The target was a MaoC/PaaZ C-terminal domain-containing protein from Bacillaceae.

Target sequence: MSPTSMISHRLIFSKQDIRDYAEVSGDFNPIHLSEKDAKRMGFKACLVHGMLVMGRIGAVCRAQLGIEAFIKDYDIRFQAPVYVESPYELELEMEGHELSFHLYSKAGSSVIKGKTKINTSRMEDHHEW

Starting antibody VH and VL, each numbered sequentially: VH: QVQLVQSGGGLVKPGGSLRLSCAASGFDFSRAGMSWIRQAPGKGLEWVSDIWSSGTFKEYADFVKGRLTISRDNVKNSMYLHMNSLRVEDTAVYYCARIPDYYYVWGQGTLVTVSA VL: EIVMTQSPGTLSLSPGETATLSCRASQMIFDDDVAWYQQRRGQAPRLLIYGASNRATDTPDRFRGSGSGTDFILTISRLEPEDFAVYYCQYNFGTTYTFGQGTKLEIK

In silico complex, binder last:
């Protein structure tokens, strides 16, 4: 049995990423697209769409670990907003059939934490980390 | 009680090297981003470098890239600034600081003097 | 990038007077991200005010922070000799943390 795997990955969501996602998803809520409106609503900057954050985490899982995430049996908590143009550190840890993920701010504060189960048949197909 | 205790400064000639140390206590150092900030004599505060909690990601001000490097040891709860190829204009008090959600917590400062 | 601009550069006053120090952000920011520090000669900066208006534990009540948006003010009433120091405002959000250039409060 392979030991657990641990990966750190830098995440930043650009303004262009947000515009592209809004067009594809149809979610043009100004909290994501207008800094004036986001700040008036009490946020420090524009917020990244929650589903875009999940999609990016899934893409990192596929690219770096060779696994499909968020298929079933997952729990995710957004403990703070993910801000557009702000850097974050994603930590991924596989332990058996379970993937744990954490997103941290530069200060070290937890922004997202969660777990998901993964299909074990994909583990044998993973590539060197 | 959060504390940052610094050491490692001194007098060095141009082209010389020093290592500054910052020992942390009173908080979970392994979950905190850390920073170096300096202040030349009679001047204001100038950001030097940041290091993320894991130590994997680091940022540097443009003036220090390639000469000063930041590192951390999360087992010893310590952060370091490795200073090489020092110039007279690097003369300053160097502060370590915990990167905040709200405000910095500062070490006491370490004087580095670069003089022929 | 946010630039914090302090004024005046130097303020000359006598003990007992009231000092008003200004800090202007280059764009609208949250007051949660604004702090004020005092630096006495030969000492490290010391936190006075966080979140634009909240006094740190050991900050005397003669220090008052106010303001929002782009304009932030530190007011020091009934100046005492130890208050003559350099004061910095700071914005601490995003990828870099930005300090104002400082206001020196000196004895007239």
């Amino acid at each position: 049995m392979s030991p657990t795997s641990m990966i750190s990955h830098r995440l930043i969501f650009s303004k262009q990423d947000i515009r592209d996602y809004a067009e594809v998803s149809g979610d043009f809520n100004p909290i994501h697209l207008s800094e004036k409106d986001a700040k008036r609503m009490g946020f420090k900057a524009c917020l990244v769409h929650g589903m875009l954050v999940m999609g990016r985490i899934g893409a990192v899982c596929r690219a770096q670990l060779g696994i499909e995430a968020f298929i079933k049996d997952y729990d995710i908590r957004f403990q703070a907003p993910v801000y557009v143009e702000s850097p974050y550190e994603l930590e991924l840890e596989m332990e058996g059939h379970e993937l744990s993920f954490h997103l941290y701010s530069k200060a070290g504060s937890s922004v997202i934490k969660g777990k998901t189960k993964i299909n074990t048949s994909r583990m044998e197909d993973h590539h060197e980390w | 009680q959060v504390q940052l205790v610094q050491s490692g400064g001194g007098l060095v000639k141009p082209g010389g090297s020093l290592r500054l140390s910052c020992a942390a206590s009173g908080f979970d150092f392994s979950r905190a981003g850390m920073s170096w900030i300096r202040q030349a004599p009679g001047k204001g505060l100038e950001w030097v470098s940041d290091i993320w909690s894991s130590g994997t990601f680091k940022e540097y001000a443009d003036f220090v890239k390639g000469r000063l490097t930041i590192s951390r040891d999360n087992v010893k709860n310590s952060m370091y600034l490795h200073m090489n190829s020092l110039r007279v204009e690097d003369t300053a008090v160097y502060y370590c600081a915990r990167i905040p959600d709200y405000y910095y917590v500062w070490g006491q400062g370490t004087l580095v003097t670069v003089s022929a | 990038e946010i630039v914090m601009t302090q004024s005046p550069g130097t303020l000359s006053l006598s003990p007992g007077e009231t000092a008003t120090l200004s800090c202007r952000a280059s764009q609208m920011i949250f007051d949660d991200d604004v702090a004020w520090y005092q630096q006495r000669r030969g000492q490290a900066p010391r936190l006075l005010i966080y979140g634009a208006s909240n006094r740190a534990t050991d900050t005397p009540d003669r220090f008052r922070g106010s303001g929002s948006g782009t304009d932030f003010i530190l007011t020091i009433s009934r100046l005492e000799p130890e208050d003559f120091a350099v004061y910095y405002c700071q914005y601490n959000f995003g990828t870099t943390y930005t300090f104002g250039q400082g206001t020196k409060l000196e004895i007239k």

All structures and binding outcomes described here were computed predictions, not measurements.

## Candidate 1

VH p.Asp50Tyr replaced a salt bridge partner of target Lys106, and VL p.Gly94Tyr a glycine that grazed target Ser86. The variant showed sharply reduced predicted binding, so the starting design remained the current lead. No reliable pose emerged; the added rings may have crowded the interface.

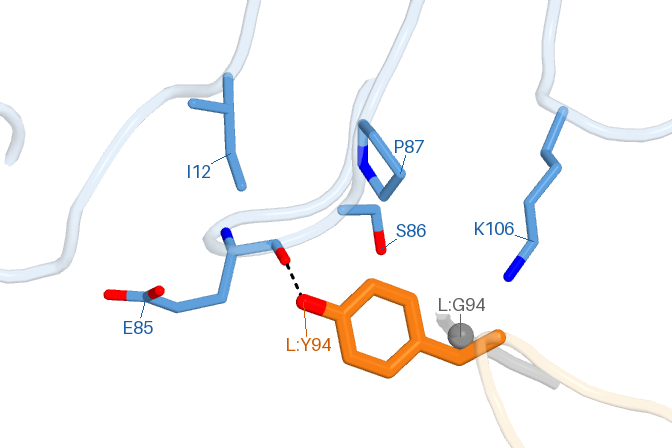
VL p.Gly94Tyr near target Ser86 and Lys106, with the old side chain gray, the new orange and target residues blue. These views use one predicted model apiece and draw its polar contacts as dashes; only those that persist from model to model count as bonds in the text.

## Candidate 2

VH p.Trp52Phe altered a ring lying against target Pro87 to Glu89, Ser105 and Lys106. VH p.Phe57Val replaced another covering target Ser8 to Arg10 and Glu89. Alongside came VH p.Thr56Lys, which grazed target Ser8, and VL p.Asp31Ser, which lacked steady contacts.

Binding was expected to increase, and this became the current lead. VH Phe52 kept the tryptophan's partners, Val57 retained target Arg10 and Glu89, and Lys56 rested on target Ser8. VL Gly94 and Tyr97 engaged target Lys106, although VH Glu59 lost its bridge there and VH Gly33 its backbone bond to target Ala107. Smaller side chains may have settled better, but no change could be credited individually.

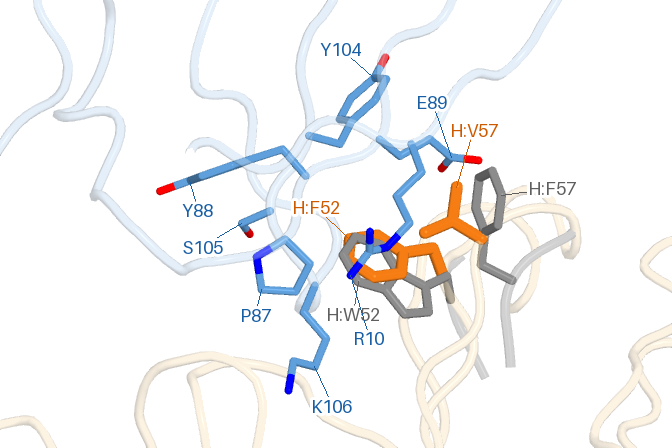
VH p.Trp52Phe and p.Phe57Val beside target Arg10, Pro87, Glu89 and Lys106.

## Candidate 3

VH p.Arg31His and p.Glu59Trp replaced residues that hydrogen-bonded to target Tyr104 and salt-bridged target Arg10, respectively. VH p.Gly33His and VL p.Thr96Asp altered light contacts around target Lys106. Predicted binding deteriorated severely, with no dependable pose. Possibly histidine did not fit where glycine had approached the target's loop.

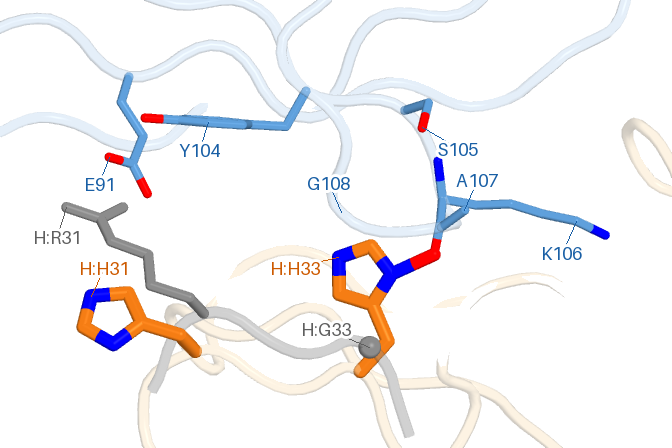
VH p.Gly33His and p.Arg31His near target Tyr104, Lys106 and Ala107.

## Candidate 4

VH p.Ala32Phe and p.Ile99Trp enlarged residues that brushed target Ala107. VL p.Phe30Asp replaced a ring against target Lys39, Gly42 and Phe43, and VL p.Phe93Glu one against target Lys44, Ala45 and Tyr83. The model suggested greatly diminished binding and could not place the antibody confidently. Crowding, or charges replacing nonpolar packing, could have been responsible.

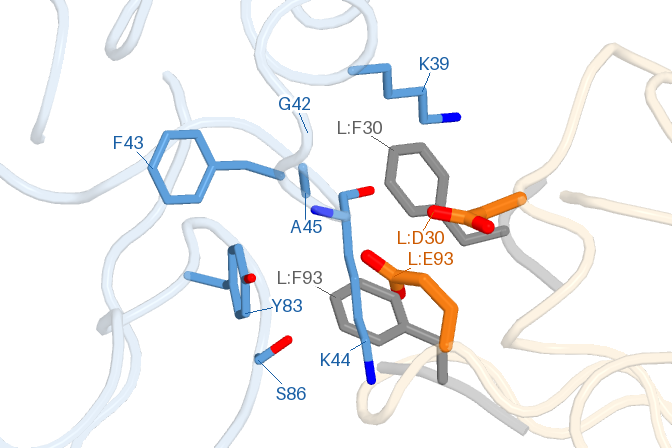
VL p.Phe30Asp and p.Phe93Glu, laid onto the earlier pose, near target Lys39, Phe43 and Tyr83.

## Candidate 5

VL p.Phe30Ile and p.Phe93Ser replaced those same rings. VH p.Arg31Lys altered the hydrogen-bond partner of target Tyr104, and VH p.Lys56Ser the residue on target Ser8. The variant was predicted to associate about as readily as the current lead, which was kept. VL Ile30 still packed against target Lys39 and Phe43, while the other new residues made only glancing contacts. Neither ring, nor the Tyr104 bond, appeared indispensable.

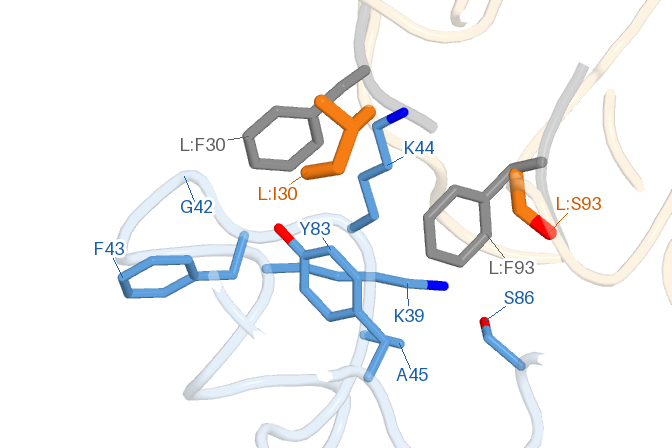
VL p.Phe30Ile and p.Phe93Ser near target Lys39, Phe43, Lys44 and Tyr83.

## Candidate 6

VH p.Ser54Gly removed a hydroxyl from a residue hydrogen-bonded to target Glu89, while VL p.Phe93Met replaced the ring on target Lys44, Ala45 and Tyr83. The modelled interaction was far weaker than the current lead's. VH Gly54 bonded to Glu89 through its backbone, VL Met93 lay against target Tyr83 and Ser86, and VL Phe30 left target Lys39. Glycine may have loosened the loop, though the changes were not separated.

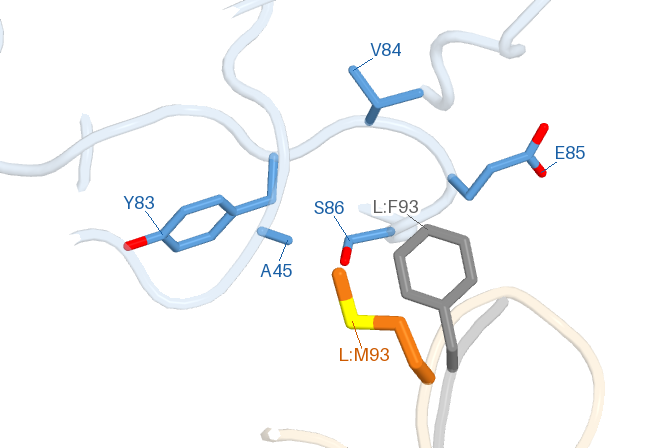
VL p.Phe93Met near target Ala45, Tyr83 and Ser86, with the old binder laid onto the new pose.

## Candidate 7

VH p.Asp50Asn neutralized a salt bridge partner of target Lys106, and VL p.Gly94Val enlarged a residue whose backbone bonded to that lysine. The variant showed much poorer predicted binding. VL Val94 kept the backbone bond, but VH Asn50 only skimmed Lys106. As in candidate 1, lost charge, added bulk or both were plausible causes.

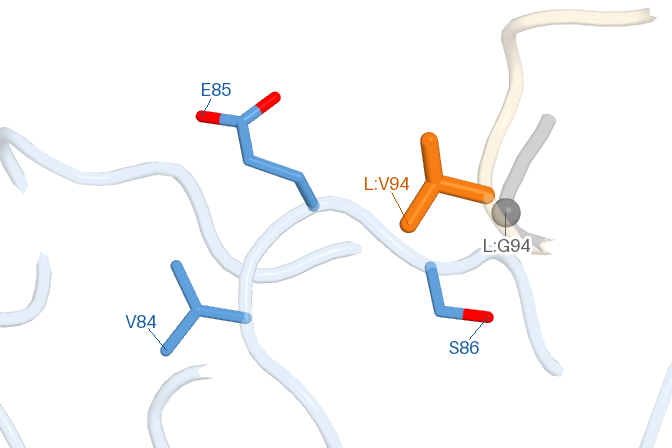
VL p.Gly94Val beside target Val84, Glu85 and Ser86.

## Candidate 8

VL p.Thr95Ser trimmed a residue that packed against target Pro87 and made a backbone hydrogen bond with target Lys106. Binding was expected to stay level, and the change was not retained. Serine bonded instead to the backbone of target Glu85, perhaps an even trade.

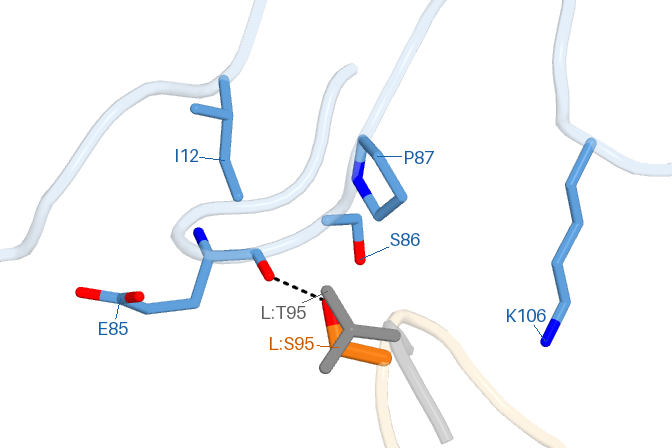
VL p.Thr95Ser near target Glu85, Pro87 and Lys106.

## Candidate 9

VH p.Glu59Leu replaced the salt bridge partner of target Arg10, and VL p.Tyr97Asn a ring against target Lys106. VH p.Ser53Thr and VL p.Asp32Tyr altered faint contacts with target Glu89 and Lys44, respectively.

Predicted binding deteriorated. VH Leu59 merely packed against Arg10 and VL Asn97 had no steady contact. VL Tyr32 settled on Lys44, but VL Phe30 left target Lys39 and Phe43. The losses probably outweighed the new packing.

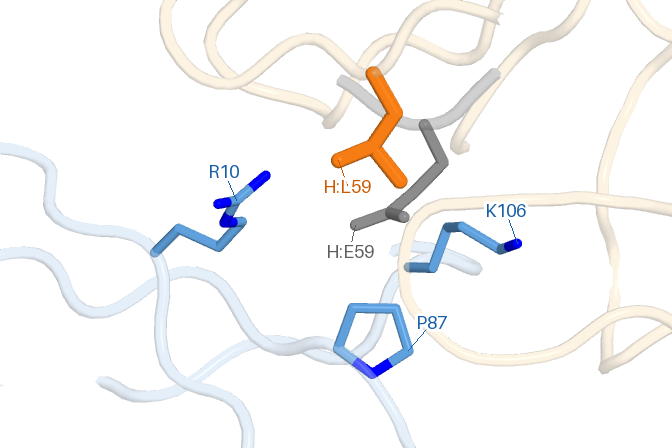
VH p.Glu59Leu near target Arg10, Pro87 and Lys106.

## Candidate 10

VH p.Tyr102Ala and VL p.Phe93Ala removed rings that respectively grazed and packed against target Lys44. VH p.Arg31Lys and p.Lys56Glu altered the partners of target Tyr104 and Ser8. According to the model, binding likely diminished. Neither alanine held a steady contact, VH Lys31 lost the Tyr104 bond, and VH Glu56 stayed on Ser8. Since candidate 5 tolerated a small residue at VL 93, removing both rings together may have mattered.

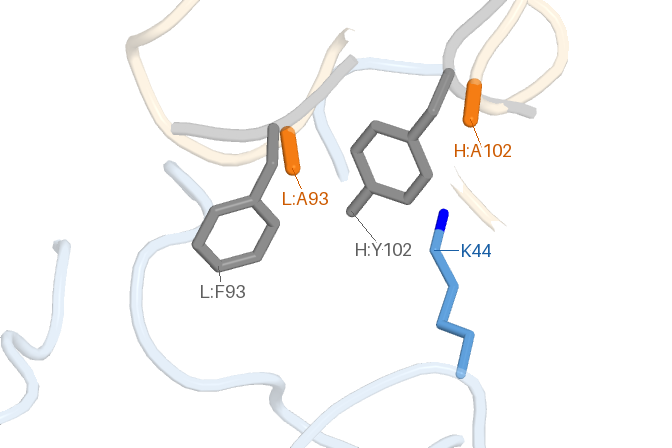
VL p.Phe93Ala and VH p.Tyr102Ala near target Lys44, with the old binder laid onto the new pose.

## Candidate 11

VH p.Lys56Glu alone reversed the charge resting on target Ser8. The variant was predicted to associate as readily as the current lead, which stood. Glutamate packed against Ser8 too, suggesting that charge mattered little here and that candidate 10 had suffered from its other changes.

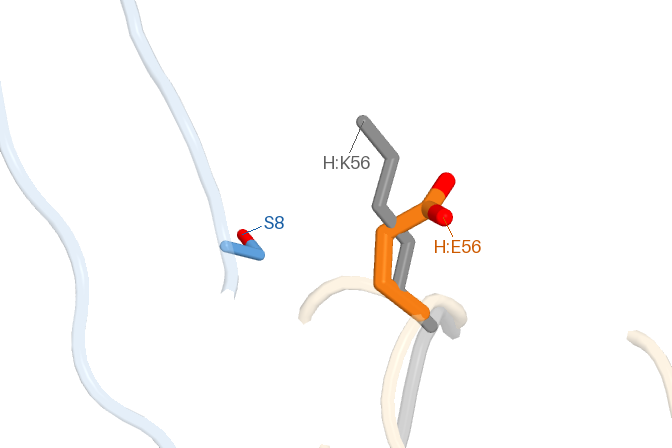
VH p.Lys56Glu beside target Ser8.

## Candidate 12

VH p.Asp50Glu lengthened the acid bridging to target Lys106, and VL p.Asp33Ser removed the one bridging to target Lys44. The modelled interaction roughly matched the current lead's, and neither change was kept. Both bridges disappeared, but VL Asp32 packed against Lys44, VL Phe30 shifted toward target Ala45, and VH Gly33 regained its bond to target Ala107. These may have compensated. A broken Lys106 bridge alone therefore seemed insufficient to explain candidates 1 and 7.

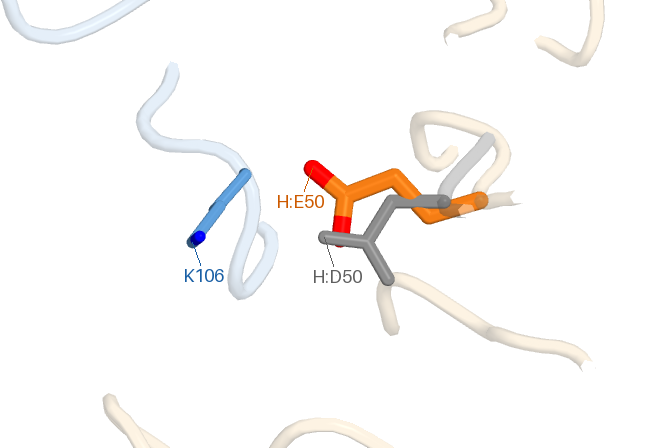
VH p.Asp50Glu beside target Lys106.

## Candidate 13

VH p.Ala32Trp and p.Glu59Phe put rings at a slight contact with target Ala107 and at the bridge to target Arg10. VL p.Phe30Trp and p.Phe93Met replaced the rings on target Phe43 and Tyr83, respectively. The variant showed drastically reduced predicted binding and no credible pose. Excess bulk was a possible cause, although VL Met93 had also appeared in candidate 6.

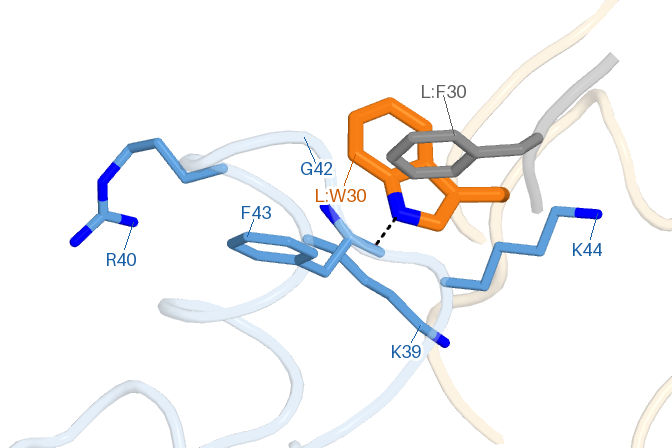
VL p.Phe30Trp near target Lys39, Gly42 and Phe43.

## Candidate 14

VH p.Ser53Thr added a methyl group to a residue that brushed target Glu89, and VL p.Phe30Ile replaced the ring on target Lys39, Gly42 and Phe43. Binding was expected to increase, making this the current lead.

VH Thr53 hydrogen-bonded to Glu89, and VH Gly33 bonded to target Ala107 again. VL Ile30 moved against target Lys15 and Glu85, while VL Asp32 bridged to Lys39 as VL Met28 let go of it. The new polar contacts probably helped. Both changes had appeared earlier in combinations that brought no gain, so context apparently mattered.

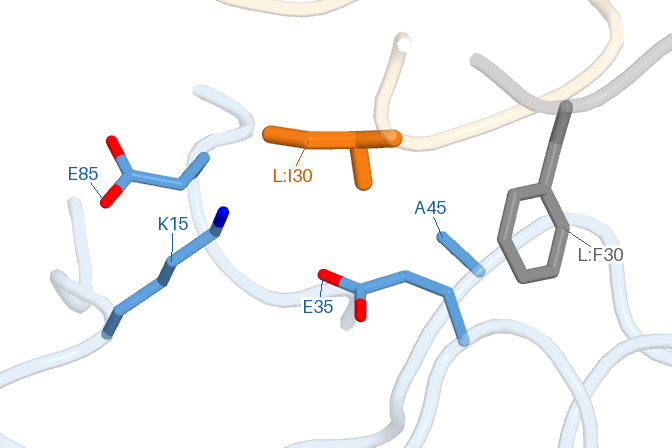
VL p.Phe30Ile near target Lys15, Glu35, Ala45 and Glu85, with the old binder laid onto the new pose.

## Candidate 15

VH p.Phe52Val shrank the residue spanning target Pro87 to Glu89, Ser105 and Lys106. Predicted binding deteriorated steeply, leaving no trustworthy pose. Tryptophan and phenylalanine had both covered this patch, so valine was probably too small to replace a broad aromatic face.

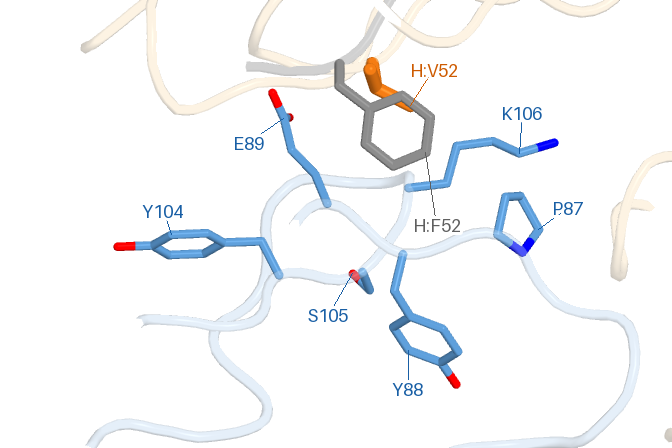
VH p.Phe52Val near target Pro87, Tyr88, Glu89 and Lys106.

## Candidate 16

VL p.Asn92Asp placed a negative charge on a residue with no steady target contact. The model indicated that binding was likely enhanced, and this became the current lead. Aspartate formed a salt bridge with target Lys106, while VL Gly94 lost its backbone bond there. Adding complementary charge without extra bulk probably explained the gain.

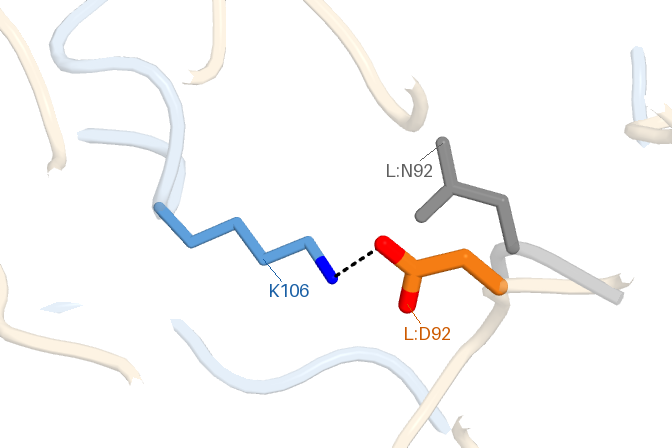
VL p.Asn92Asp beside target Lys106.

## Candidate 17

VH p.Pro100Gly freed the backbone at a residue that grazed target Ala107. The variant was predicted to associate about as readily as the current lead and was not adopted. VH Ile99 gained packing on target Lys106 and VH Asp101 a hydrogen bond to target Ser109, perhaps offsetting VH Tyr102's departure from target Lys44.

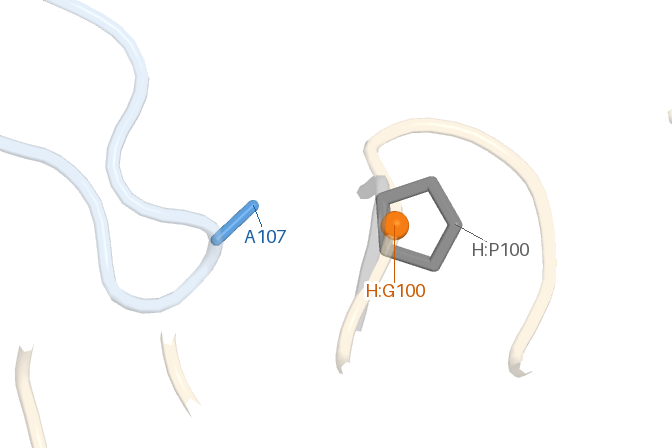
VH p.Pro100Gly beside target Ala107.

## What the predictions favored

Candidate 16 was the best design, with a confidently modelled interface and far better predicted binding than the start. It carried VH p.Trp52Phe, p.Ser53Thr, p.Thr56Lys and p.Phe57Val, with VL p.Phe30Ile, p.Asp31Ser and p.Asn92Asp.

Final sequences: VH: QVQLVQSGGGLVKPGGSLRLSCAASGFDFSRAGMSWIRQAPGKGLEWVSDIFTSGKVKEYADFVKGRLTISRDNVKNSMYLHMNSLRVEDTAVYYCARIPDYYYVWGQGTLVTVSA VL: EIVMTQSPGTLSLSPGETATLSCRASQMIISDDVAWYQQRRGQAPRLLIYGASNRATDTPDRFRGSGSGTDFILTISRLEPEDFAVYYCQYDFGTTYTFGQGTKLEIK

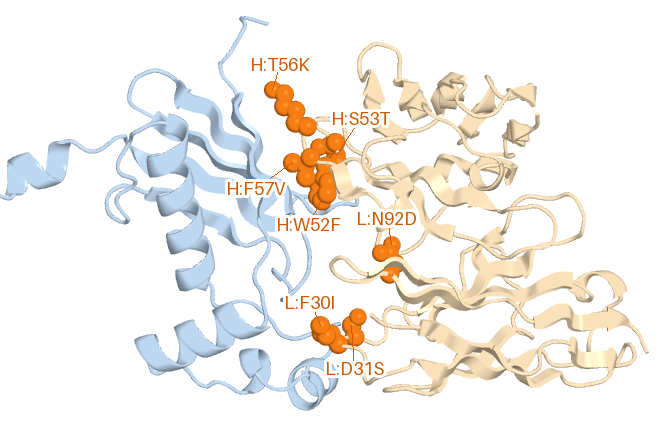
The final complex, with the target pale blue, the binder pale orange and side chains differing from the start as orange spheres.

The predictions favored an aromatic ring at VH 52 over the target's Pro87 to Glu89 stretch, and acids at VH 50 and VL 92 around target Lys106, with VL Tyr97 packed alongside. Small hydroxyl residues at VH 53 and 54 suited target Glu89. Acids also met the target's other basic residues: VH Glu59 at Arg10, VL Asp32 at Lys39, and VH Asp101 and VL Asp33 at Lys44. VL Ile30 and Phe93 supplied nonpolar packing around target Ala45, while VH 56 tolerated either charge.

The clearest thing to avoid was shrinking VH 52 to valine. With less certainty, because the changes came in groups, the predictions also disfavored bulk at VH Ala32, VH Gly33 and VL Gly94, methionine at VL 93, and hydrophobic replacements for VH Glu59.